Target, an HPr family phosphocarrier protein from Myxococcia (possibly one domain of it): MTEEDPEPPNRNASDCQQVFSVGWVRGLHLRPVKQIVQIAKSFQSKITLIKDGKEANGKSPMSILMLESPAHTEILVRASGEDAEAAVLAVGAIIEARK

Starting nanobody, numbered sequentially along its chain: QVQLQESGGGLVQAGGSLRLSCAGSGRVVSNPFAAWFRQAPGKEREFVSSIMKIKWKQVYRDSVKGRFTIARDNAANAVYLQMNSLKPEDTAVYYCAAYTFMYLWLYWGQGTQVTVSS

A model of the two together, with the target as the first chain:
Amino acid sequence: MTEEDPEPPNRNASDCQQVFSVGWVRGLHLRPVKQIVQIAKSFQSKITLIKDGKEANGKSPMSILMLESPAHTEILVRASGEDAEAAVLAVGAIIEARK
Amino acid sequence: QVQLQESGGGLVQAGGSLRLSCAGSGRVVSNPFAAWFRQAPGKEREFVSSIMKIKWKQVYRDSVKGRFTIARDNAANAVYLQMNSLKPEDTAVYYCAAYTFMYLWLYWGQGTQVTVSS
């Protein structure tokens, strides 16, 4: 069963993605969203947050708010660019904050 | 208001070393994230290195891997960038940035000049 589809290889520093669980008690409301956008804008990479196939621009507060992500929601953070790994980890740290 | 202070920049010959420091007011320089960025004249600011509090994960721009090391000193509430084997293309103003759960915002230092002569 495990041999039917090879998993796509993980990306180098130009592509990176990781799943994070929303730690904020009230979900990704405006406060964590502003912080995500502030930190995402510091990176050159394109950053996308994905919930259940729905995509948001990680540098757009309205785009992220539209995901409607309550506590414990799993968010896939994907980035592409020379600083992608650092961007994914920094954004993920905010998502997982326990506030 | 949080203030980050970079130090340790200067003029150095190619192949030389410098150690940059970033210290913050308060005890929050790398909780959960601190990083170094740099900007050369006429170029966009670019990521150099970061350190995350969780598992002390360190990330480096490819062009500095093996030459630069980021480290945190909890007792000093500071983050360092050890820069070895410096090249002229490393010439830039180096900025420290820190995101802290205490203040819920990304803060930047004023920058320190690093100049590498051939």

All structures and binding effects here are model predictions, and experiments might show otherwise.

In the binder's CDR3, Y99 hydrogen-bonds to target Q35 and lies against I39 and I94, while M102 and Y103 make no lasting contact. Does the Y99I+M102R+Y103T variant lose affinity?

Result: No, it gains predicted affinity and becomes the baseline. Binder I99 keeps both isoleucine contacts, T103 bonds to target Q35, and F101 and R102 bond to target K99, all through backbone hydrogen bonds. Better anchoring of the loop may explain the gain, though no single mutation can be credited.

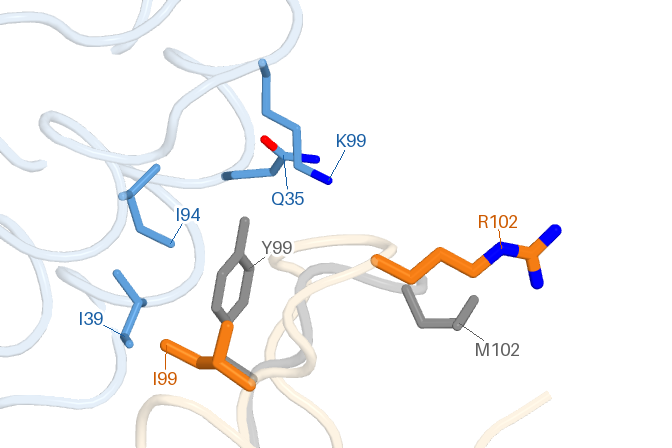
Y99I and M102R, with old side chains gray, new ones orange, and target Q35, I39, I94 and K99 blue. Throughout, dashed lines are the polar contacts of just the one model drawn; a bond that most other predictions lack is treated as absent in the text.

Binder F101 makes a backbone hydrogen bond to target K99, and W105 rests on target Q35 and Q38. Is binding preserved in F101R+W105N?

Result: Preserved and improved, as modelled, so this becomes the baseline. R101 retains the backbone bond, and N105 hydrogen-bonds to Q35. A small amide may suit these polar glutamines better than a bulky ring.

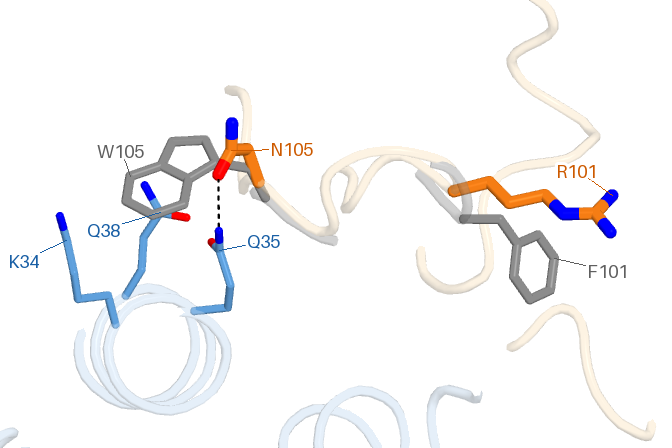
W105N and F101R with target K34, Q35 and Q38.

Binder F33 (CDR1) touches target I39 and A90, and I99 touches I39 and I94. Binder L106 (CDR3) meets target Q38 and I39, with a backbone hydrogen bond to Q38. Would F33Y+I99L+L106F help or hurt?

Result: Hurt, greatly, in the prediction. Y33 and F106 keep their predecessors' contacts, but L99 loses I39 and N105 loses its Q35 bond. Packing around I39 may be sensitive to side-chain shape.

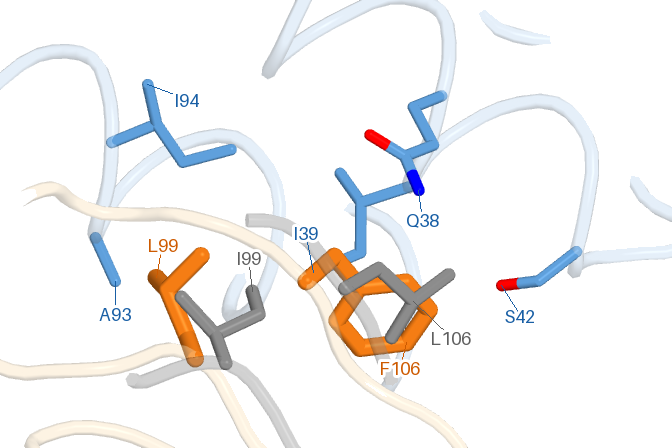
L106F and I99L with target Q38, I39, S42, A93 and I94.

Binder M52 (CDR2) lies against target L89, N105 bonds to Q35, and L106 holds Q38 and I39. Does M52W+N105L+L106Q lose affinity?

Result: Yes, much of the predicted affinity is lost. W52 additionally reaches target A90 and A93, but L105 makes no stable contact and Q106 retains only I39. Losing the bonds to both glutamines probably outweighs the added packing.

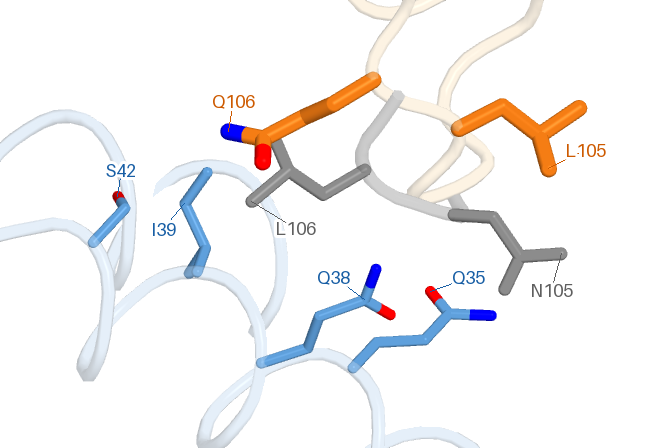
L106Q and N105L with target Q35, Q38, I39 and S42.

Binder S50 (CDR2) grazes target A86, L104 rests on target W24 and K99, and L106 contacts Q38 and I39. Is binding preserved in S50G+L104I+L106S?

Result: No, predicted binding is sharply reduced. I104 moves to target Q35 and I94, while G50 and S106 have no lasting partners. Serine is probably too small and polar to cover I39.

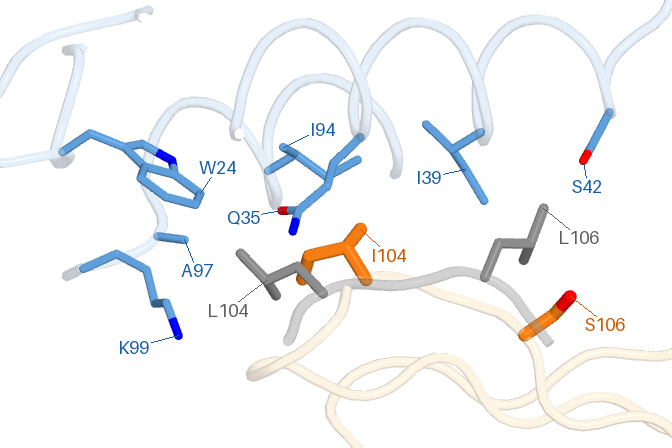
L104I and L106S with target W24, Q35, I39, I94 and K99.

Binder K57 (CDR2) forms a salt bridge with target E85 and touches L89. Binder I99 meets I39 and I94, and R101 bonds to target K99. Would K57F+I99A+R101S help or hurt?

Result: Hurt, severely, with no reliable complex predicted. Phenylalanine cannot form the salt bridge and alanine offers little hydrophobic surface, either of which could matter.

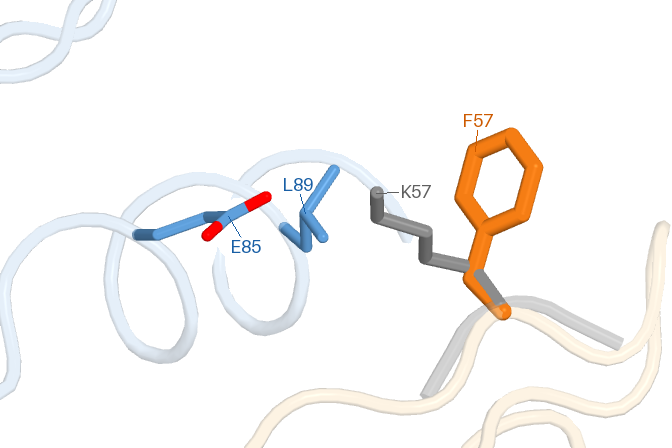
K57F, overlaid on the baseline pose, with target E85 and L89.

Binder K57 contacts target E85 and L89, and L104 contacts target W24 and K99. Does K57R+L104G lose affinity?

Result: Yes, predicted affinity falls. R57 keeps the salt bridge but loses L89, and G104 only brushes the target. The binder shifts, taking F33 and I99 off target I39 and bringing its D62 near target E82, where like charges may repel.

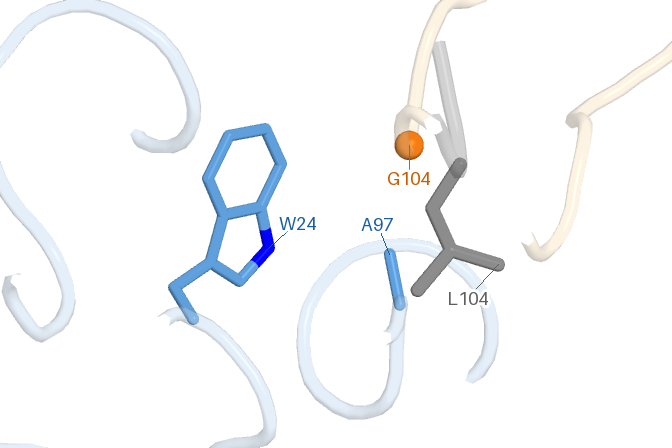
L104G with target W24 and A97, the baseline overlaid on the new pose.

Binder R101 and T103 make backbone hydrogen bonds to target K99 and Q35, respectively. Is binding preserved in R101L+T103I?

Result: No, computed binding drops steeply. Both bonds survive, so the contacts do not explain the loss. Hydrophobic side chains may be poorly suited to this stretch of loop.

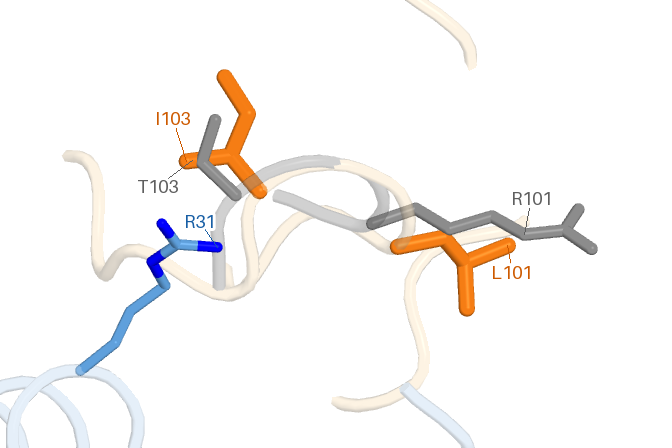
T103I and R101L with target R31.

Binder M52 touches target L89, R102 has a backbone bond to target K99, and L104 lies on W24 and K99. Would M52Q+R102E+L104N help or hurt?

Result: Hurt, and the predicted loss is large. Q52 scarcely reaches L89, E102 disengages, and N104 leaves W24, touching target A97 and K99 and bonding to the R98 backbone. That bond may not compensate for the lost hydrophobic packing.

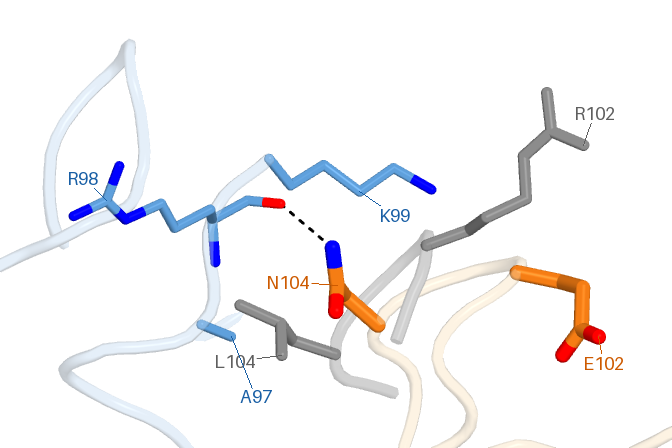
L104N and R102E with target A97, R98 and K99, the baseline overlaid on the new pose.

Binder F33 covers target I39 and A90, S50 grazes A86, and L106 holds Q38 and I39. Does F33R+S50L+L106V lose affinity?

Result: Yes, predicted affinity collapses, and no dependable pose emerges. A charge against the hydrophobic patch, crowding near A86 and a shorter reach toward I39 are all plausible causes.

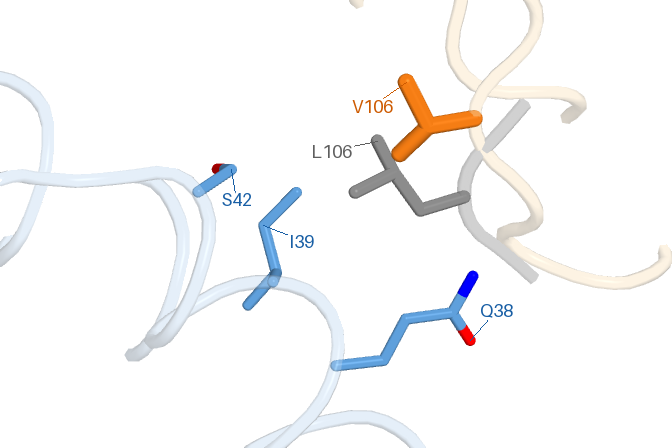
L106V with target Q38, I39 and S42.

Binder M52 touches target L89, V59 (CDR2) touches E85 and A86, and T103 bonds to Q35. Is binding preserved in M52I+V59N+T103L?

Result: No, modelled binding is much weaker. These contacts persist and N59 adds a hydrogen bond to E85, leaving the loss unexplained. As in R101L+T103I, a hydrophobic residue replaces T103, which is suggestive but not decisive.

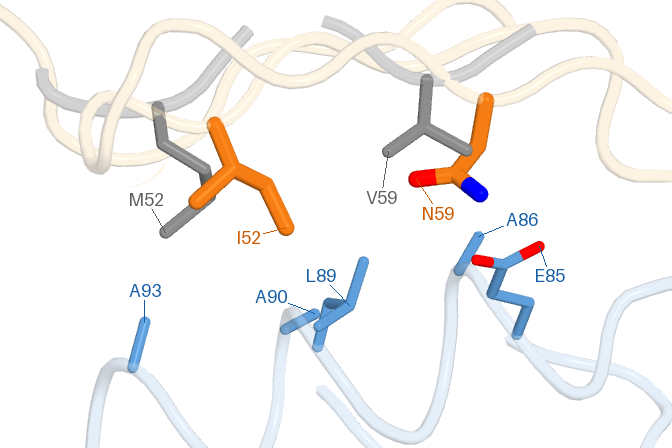
V59N and M52I with target E85, A86, L89, A90 and A93.

Binder P32 (CDR1) has no stable partner, M52 touches target L89, and L104 touches W24 and K99. Would P32R+M52L+L104G help or hurt?

Result: Neither, really, in the prediction, so the baseline stays. In a shifted pose, R32 touches target A93 and forms a salt bridge with E96, G104 makes a backbone bond to Q35, and L52 only skims L89. Gains and losses appear to balance.

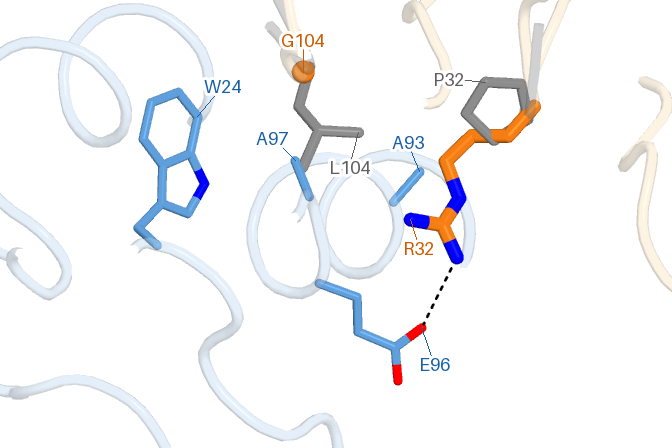
L104G and P32R with target W24, A93, E96 and A97, the baseline overlaid on the new pose.

Binder V59 meets target E85 and A86, R102 bonds to target K99, and L106 holds Q38 and I39. Does V59I+R102S+L106H lose affinity?

Result: Yes, predicted affinity falls a long way. All these contacts remain, so the cause is unclear. Histidine's polar ring may fit I39 less well than leucine does.

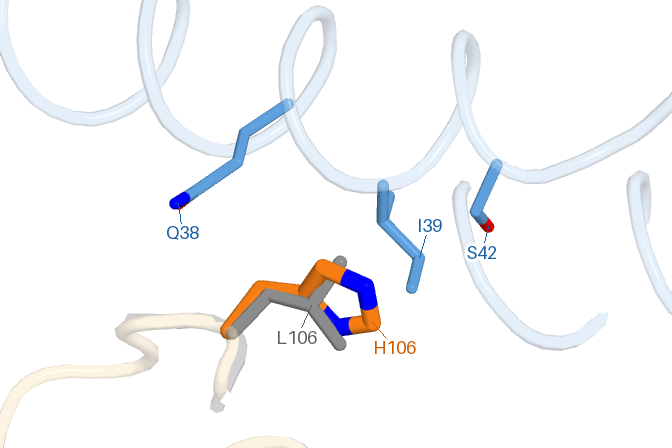
L106H with target Q38, I39 and S42.

Binder T100 (CDR3) makes no lasting contact, while R101 bonds to target K99 and L104 rests on W24 and K99. Is binding preserved in T100G+R101K+L104G?

Result: Yes, predicted binding is essentially preserved, and the baseline is kept. Both glycines only graze the target, and K101 bonds backbone to backbone with target R98. As the pose shifts, new contacts with target L89 and A90 may offset those that binder F33 and I99 lose at I39.

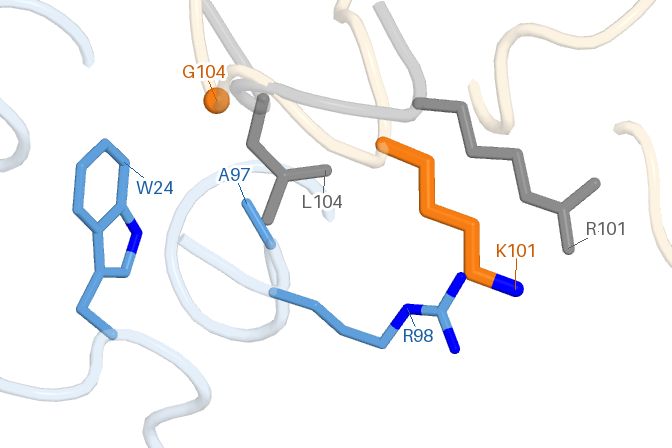
L104G and R101K with target W24, A97 and R98, the baseline overlaid on the new pose.

Binder S50 lightly touches target A86, N105 bonds to Q35, and L106 contacts Q38 and I39. Would S50Y+N105L+L106W help or hurt?

Result: Hurt, badly, with no credible bound arrangement predicted. The two large rings may crowd the interface, and leucine cannot make N105's side-chain hydrogen bond.

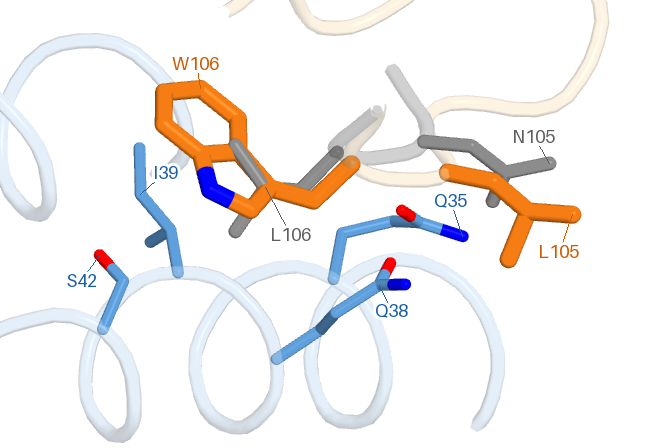
L106W and N105L with target Q35, Q38, I39 and S42.

Binder V29 (CDR1) has no steady partner, and L104 lies against target W24 and K99. Does V29S+L104G lose affinity?

Result: Yes, computed affinity declines. S29 also stays unengaged, G104 makes only glancing contact, and the shifted pose pulls binder F33 and I99 off target I39. Losing the leucine is the likelier cause, since position 29 has no partner either way.

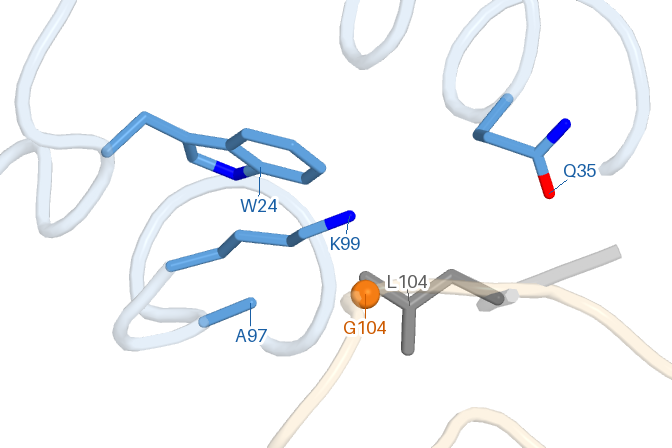
L104G with target W24, Q35, A97 and K99.

Binder P32 makes no lasting contact, and L104 touches target W24 and K99. Is binding preserved in P32R+L104G?

Result: Yes, it is essentially preserved in the prediction, without displacing the baseline. The pose shifts again, G104 bonds to target Q35, and R32 touches A93 and pairs with E96, perhaps compensating for the missing leucine. P32R+M52L+L104G fares similarly, suggesting that M52L matters little in this setting.

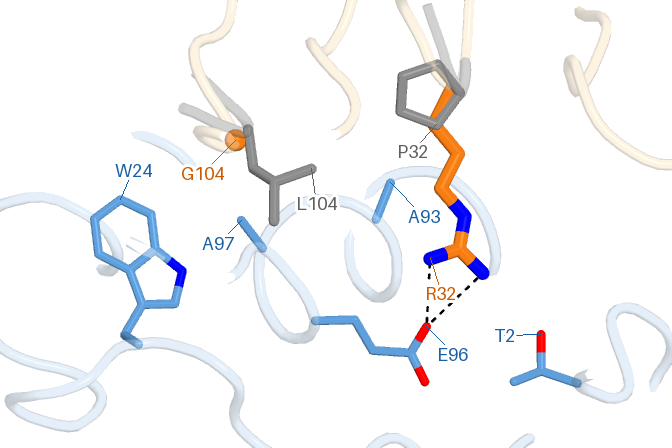
L104G and P32R with target W24, A93, E96 and A97, the baseline overlaid on the new pose.

The best design overall carries Y99I+F101R+M102R+Y103T+W105N and is predicted to bind far better than the starting nanobody: QVQLQESGGGLVQAGGSLRLSCAGSGRVVSNPFAAWFRQAPGKEREFVSSIMKIKWKQVYRDSVKGRFTIARDNAANAVYLQMNSLKPEDTAVYYCAAITRRTLNLYWGQGTQVTVSS

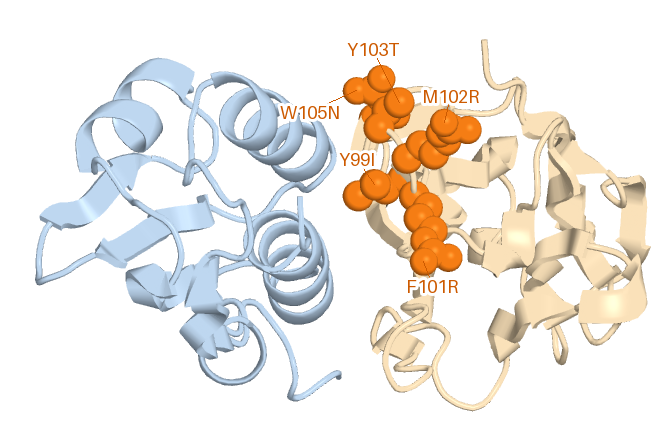
The final complex, with the target pale blue, the binder pale orange and the mutated side chains as orange spheres.

The predictions favor hydrophobic cover for the target's helices, with binder F33, I99 and L106 around target I39, and M52 and V59 on L89 and A86. Binder framework residues F37, F47 and W108 cover target S42 and F43. At the acidic edge, positively charged binder K57 and R61 pair with target E85 and E82.

In CDR3, the predictions favor polar residues at 101 to 103 and 105, hydrogen-bonding to target K99 and Q35 largely through backbone atoms, with leucine at 104 against target W24. Glycine at 104 shifts the pose and at best breaks even.

The clearest thing to avoid is replacing binder L106, since every variant that does so has far weaker predicted binding. Hydrophobic replacements for T103 or N105 and bulky ones for S50 also look unfavorable. Each of these comes with other mutations, so the individual effects remain inferences.